# Tuning a nanobody against the anti-sigma F factor antagonist

The target is the anti-sigma F factor antagonist from Eubacteriales, a protein that helps regulate sporulation. Its binding site is a patch of helices and adjoining loops, with both hydrophobic and charged side chains. All structures and binding outcomes here come from prediction, and none is measured.

Target sequence: MDISFDVIGKNMIITMEKELDHHNAEIVRNAADKYIYTNKITNIIFDFKKTIFMDSSGIGVILGRYKMVSTLGGKISVVNVRPEVERILLLSGLYKLIKKYESLEEALENENV

Starting nanobody: QVQLQESGGGLVQAGGSLRLSCAASGTTLSGSLVGWYRQAPGKEREFVATIFGGDMTNYADSVKGRFTISRDNAKNTVYLQMNSLKPEDTAVYYCAVLPFGKSSSVGGNEYWGQGTQVTVSS

Residues are numbered sequentially along each chain, without an antibody numbering scheme. Each mutant is built on and compared with the incumbent, the best design so far. Mutations are always in the nanobody.

## 1. K102→F

In CDR3, K102 forms a salt bridge with target E19 and rests against target F53. What happens when an aromatic ring replaces it?

The mutant is a far poorer predicted binder and is dropped. It cannot be placed on the target with confidence, so its contacts are unknown. The lost charge may matter, or the rigid ring may not fit where flexible lysine does.

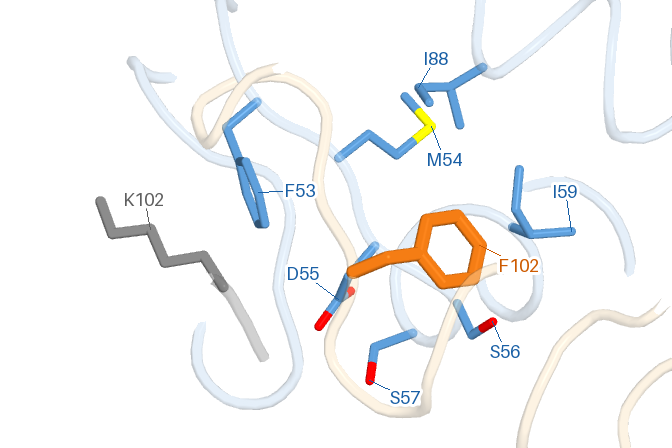
K102→F is laid onto the earlier pose near target F53, M54 and D55, with the old side chain gray, the new one orange and target residues blue. In every panel, a dashed line is a polar contact in that particular model; a bond that most other predictions lack is treated as absent in the text.

## 2. G101→N

The backbone of neighboring G101 hydrogen-bonds to target D55. How does the loop respond to a polar side chain here?

The ranking hardly moves, and the incumbent stays. N101 loses that bond and only grazes target F53, which suggests that neither the bond nor glycine is essential.

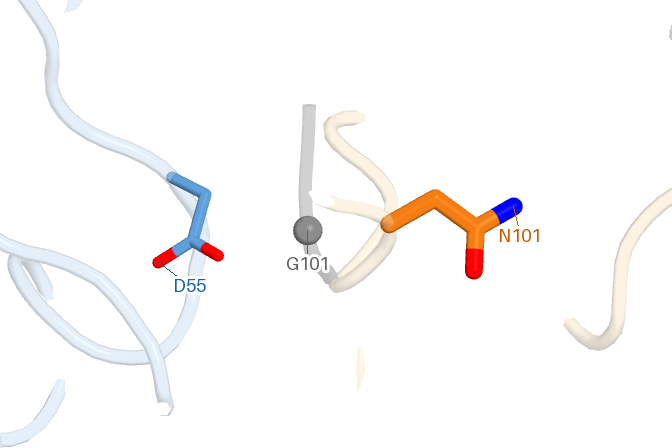
G101→N is shown with target D55.

## 3. F100→Q/K102→S

F100 in CDR3 lies against target S56 and S57, while K102 meets target E19 and F53. What do two neutral, polar replacements do?

This mutant is expected to be a weaker binder and is set aside. Q100 finds no lasting contact, and S102 loses the salt bridge and merely brushes F53. Either loss could be responsible.

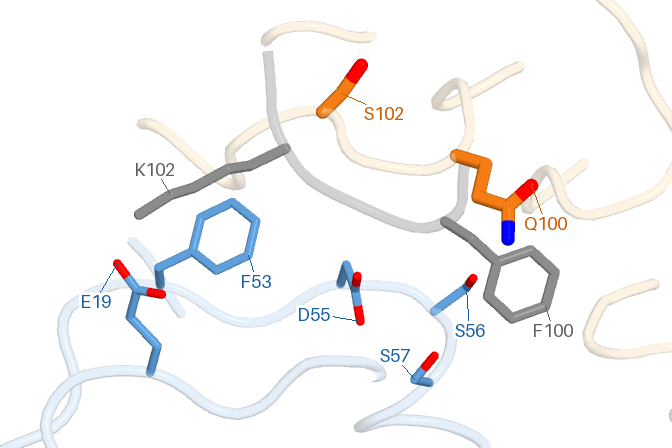
F100→Q/K102→S is shown with target E19, F53, D55, S56 and S57.

## 4. L33→I/L98→I

L33 in CDR1 touches target S92, and L98 in CDR3 touches target D55 and I88. Each also makes a backbone hydrogen bond to target S56. How does swapping both for their isomer play out?

It ranks far worse, with no reliable placement on the target, and both leucines stay. Isoleucine branches closer to the backbone, so the shape may be unsuitable at one or both positions despite similar hydrophobicity.

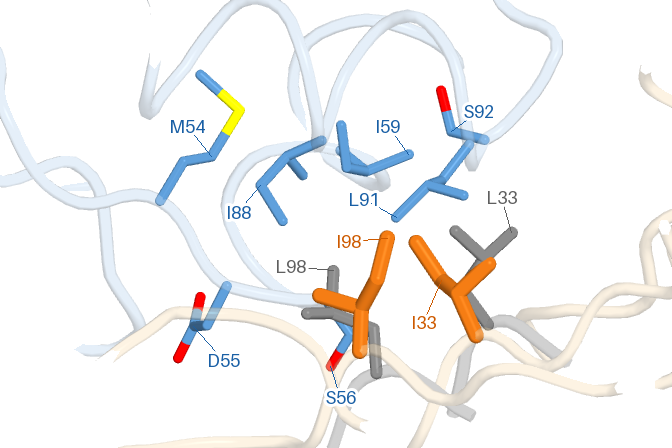
L33→I/L98→I is shown with target residues including D55, S56, I88 and S92.

## 5. S32→A

S32 in CDR1 makes only glancing contact with target S56. What comes of removing its hydroxyl?

The result is a better predicted binder, which becomes the incumbent. A32 touches S56 just as lightly, so the contacts do not explain the gain.

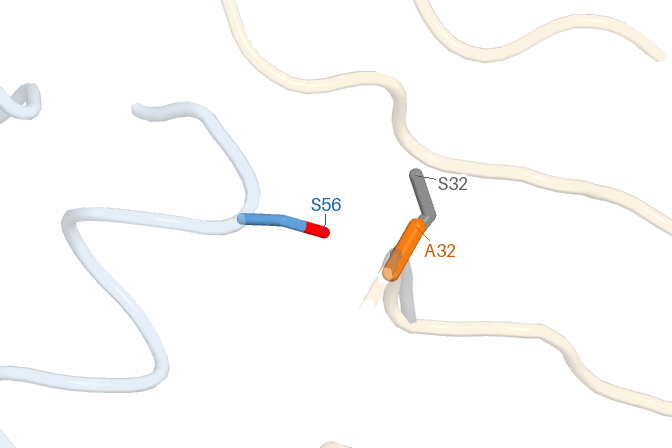
S32→A is shown with target S56.

## 6. F52→V/N58→I

In CDR2, F52 covers target S56, I59, G60 and L63, while N58 now just skims target S92, G93 and L97. How does a smaller residue at 52 fare alongside a hydrophobic one at 58?

The pair is expected to make a stronger binder, and both mutations carry forward. V52 retains I59 and G60, and I58 nestles against target L63, G93, L94 and L97. That leucine-rich patch plausibly suits isoleucine better than a polar amide, though neither mutation is tested alone.

The surroundings shift too. Nanobody F47 reaches target K96, and nanobody M56 reaches target G60. Target S56 gains a backbone hydrogen bond from G31, while losing those from L33 and L98 and its packing with F100.

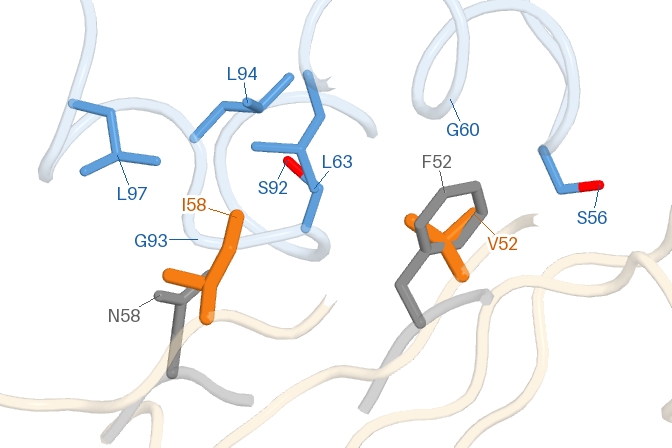
F52→V/N58→I is shown with target residues including G60, L63, G93, L94 and L97.

## 7. G101→I/K102→R

G101 still bonds through its backbone to target D55, and K102 still contacts target E19 and F53. What follows from adding bulk at 101 while keeping the charge at 102?

The mutant ranks worse and is discarded. R102 preserves both the salt bridge and the F53 contact, whereas I101 holds on to nothing. Isoleucine is therefore the likelier cause, perhaps because it restricts the loop more than asparagine does.

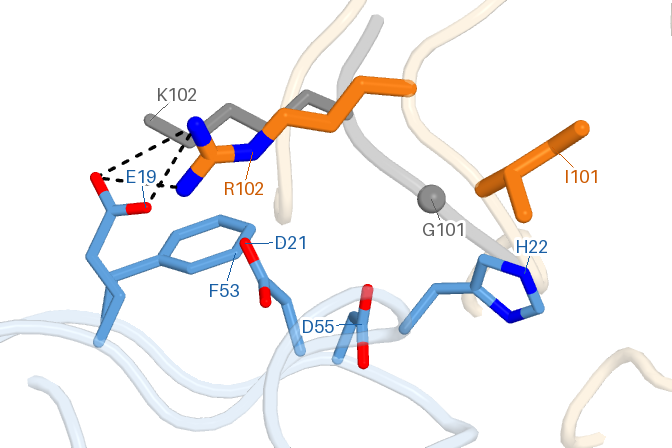
G101→I/K102→R is shown with target E19, D21, H22, F53 and D55.

## 8. G31→N/G107→Y

G31 in CDR1 has its backbone bond to target S56, and G107 in CDR3 lightly touches target F53. What is the effect of giving both side chains?

Predicted binding is about the same, so the glycines remain. N31 keeps the bond, which needs no particular side chain. Y107 only grazes target F53 and R87, apparently too little to help.

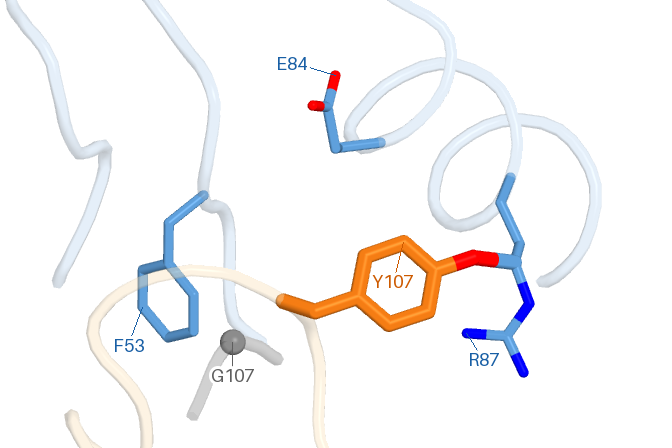
G107→Y is shown with target F53, E84 and R87.

## 9. N109→Q

N109 in CDR3 has no persistent contact with the target. Does a longer amide change anything?

The mutant ranks level with the incumbent and is not adopted. Q109 makes no steady contact either, so the extra length seems to reach nothing useful.

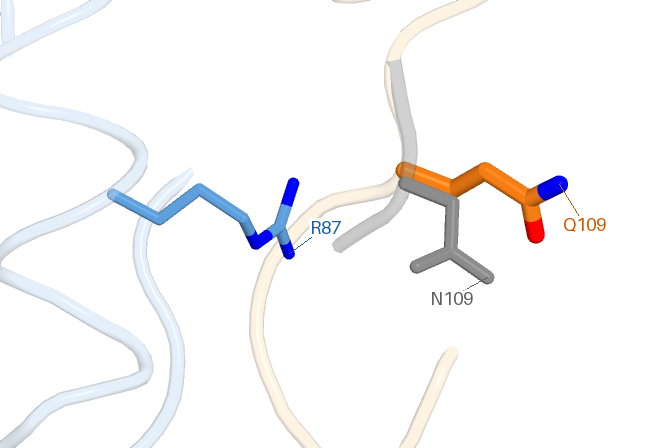
N109→Q is shown with target R87.

## 10. F100→G/G108→V

F100 now leans on target H22 and S57, with a backbone bond to target S56. The backbone of G108, also in CDR3, bonds to target R87. What happens when one loses its side chain and the other gains one?

There is no clear change in ranking, and the incumbent holds. G100 only brushes target D55 and S56, and V108 loses hold of R87. Unless the effects cancel, both the ring and the R87 bond look dispensable, which points toward K102→S as the trouble in mutant 3.

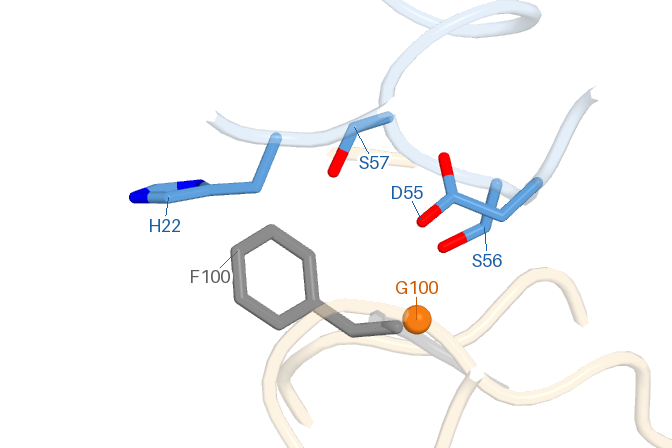
F100→G is shown with target H22, D55, S56 and S57.

## 11. K102→R/G108→A

K102 pairs with target E19 beside F53, and G108 bonds to target R87. How does arginine fare when accompanied by a methyl group at 108?

The two designs rank about equally, and neither mutation is kept. R102 reproduces lysine's contacts, while A108 merely skims R87. Arginine thus appears acceptable, strengthening the case against I101 in mutant 7.

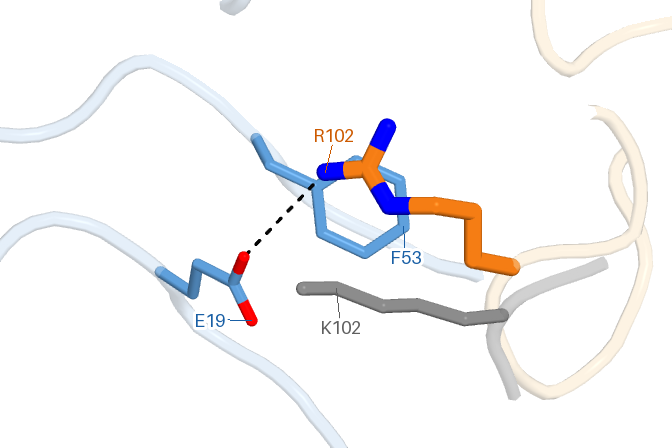
K102→R is shown with target E19 and F53.

## 12. L33→M

L33 now sits against target I59, L91 and S92. How does an unbranched hydrophobic chain compare?

It is neither a better nor a poorer predicted binder, so leucine stays. M33 meets the same residues, probably because its flexible chain can adapt to the space. Leucine itself is not required, though this leaves mutant 4 unresolved.

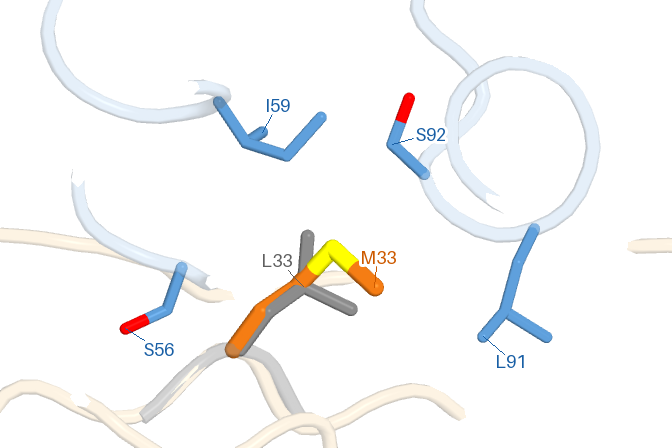
L33→M is shown with target S56, I59, L91 and S92.

## 13. T57→S/G108→D

T57 in CDR2 makes faint contact with target K67, and G108 has its bond to target R87. What results from trimming one and making the other acidic?

This mutant ranks better and takes over as the incumbent. S57 lightly touches target L63 and K67, and nanobody S105 gains contact with target E84. D108 has no stable partner, so a salt bridge to R87 cannot be credited. A shift in CDR3 may help, but the contacts do not reveal which mutation matters.

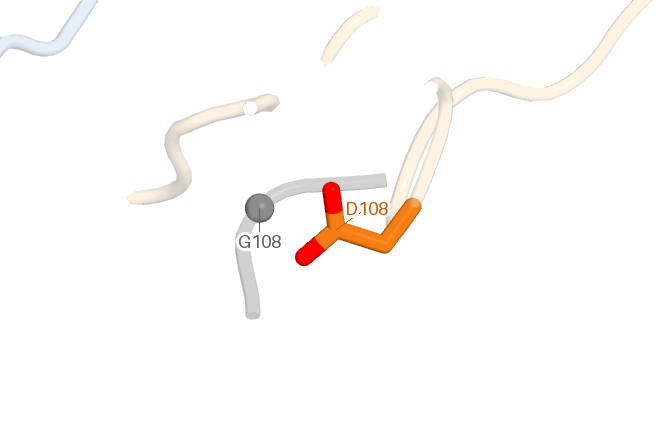
The site of G108→D is shown with the old binder laid onto the new pose and no target residue close enough to draw.

## 14. S104→A/S105→A

In CDR3, S104 skims target E84, R87 and I88, and S105 rests on E84. What does removing both hydroxyls do?

The ranking is essentially unchanged, and the serines are retained. A104 fits more closely against R87 and I88, and A105 keeps E84, but nanobody S103 loses its hydrogen bond to the backbone of target M54. The gain and loss may offset each other.

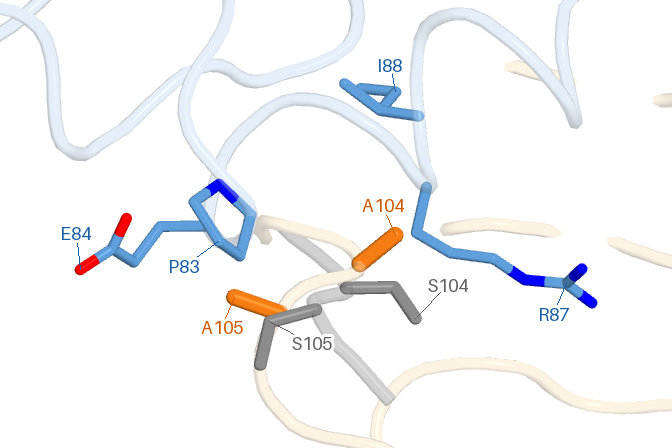
S104→A/S105→A is shown with target P83, E84, R87 and I88.

## 15. K102→Y/S104→N

In this incumbent, K102 has no salt bridge and only loosely touches target F53, M54, D55, S56 and I88. S104 lies lightly on target E84, R87 and I88. How do larger polar residues fare here?

The mutant is expected to be a much weaker binder and is rejected. Y102 grazes only F53 and D55, and N104 leaves its former neighbors to brush F53. Asparagine may contribute, but the result echoes mutant 1. With no salt bridge to lose, it suggests that shape at 102 may matter as well as charge.

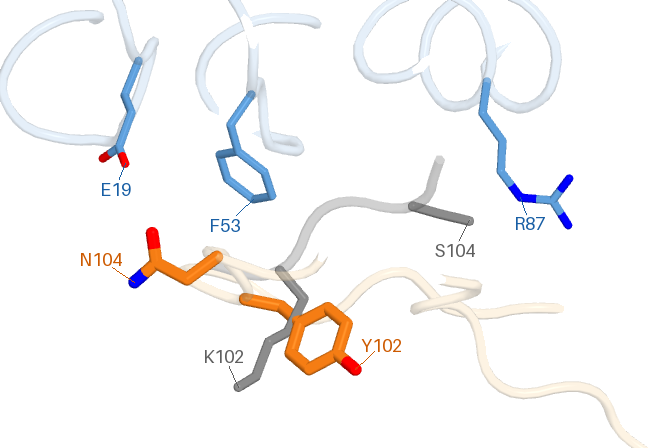
K102→Y/S104→N is shown with target E19, F53 and R87.

## 16. S103→G

S103 in CDR3 lies against target F53 and hydrogen-bonds to the backbone of target M54. What happens without its side chain?

A far poorer predicted binder results, and serine stays. G103 makes no lasting contact. Nanobody G31 loses its bond to target S56, and L33 and S105 part from target L91 and E84, respectively. New contacts from L33 and P99 to S56, and from L98 to L91, do not compensate.

Mutant 14 loses the M54 bond without a clear penalty, so that bond alone is an unlikely explanation. Lost F53 packing or a floppier loop may matter more.

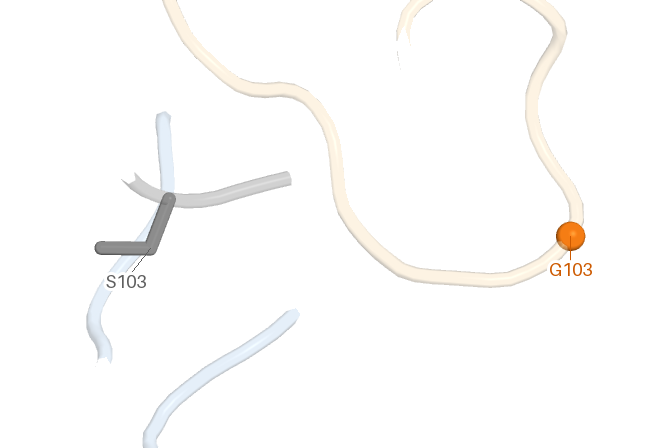
The site of S103→G is shown with the old binder laid onto the new pose and no target residue close enough to draw.

## What this target wants from a binder

The best design is mutant 13, carrying S32→A/F52→V/T57→S/N58→I/G108→D. It ranks far better than the starting nanobody, and its interface is predicted with confidence.

Final nanobody: QVQLQESGGGLVQAGGSLRLSCAASGTTLSGALVGWYRQAPGKEREFVATIVGGDMSIYADSVKGRFTISRDNAKNTVYLQMNSLKPEDTAVYYCAVLPFGKSSSVGDNEYWGQGTQVTVSS

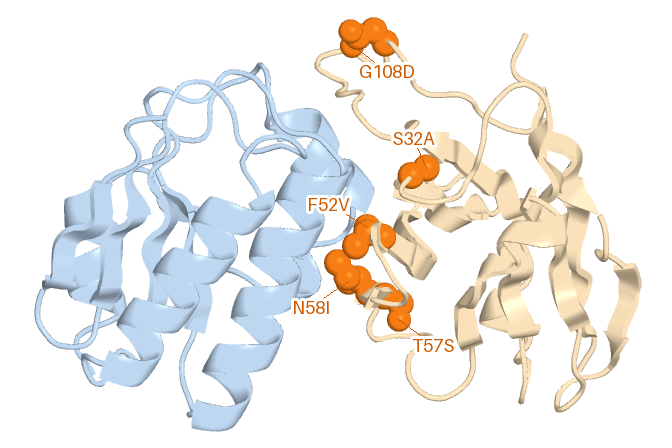
The final complex shows the target in pale blue, the nanobody in pale orange and side chains that differ from the start as orange spheres.

The predictions favor hydrophobic coverage of the target's helices. Nanobody I58 meets target L63, G93, L94 and L97, while M56 covers G60 and L63, and L98 meets I88. Leucine or methionine at 33 suits target L91 and S92. The framework aromatics Y37 and W112 also flank L91, and F47 spans S92, G93 and K96, though these positions are untested.

Polar contacts complete the modelled interface. Nanobody Y37 and T50 bond to the backbone of target L91 and S92, G31 bonds to target S56, and acidic E110 pairs with target R87.

In CDR3, the predictions favor serine at 103 against target F53 and M54, lysine or arginine at 102, and small residues at 104 and 105. Positions 31, 100, 107, 108 and 109 appear more forgiving. They disfavor glycine at 103, aromatic rings at 102 and isoleucine at both 33 and 98 together. On less direct evidence, they also weigh against isoleucine at 101 and serine at 102.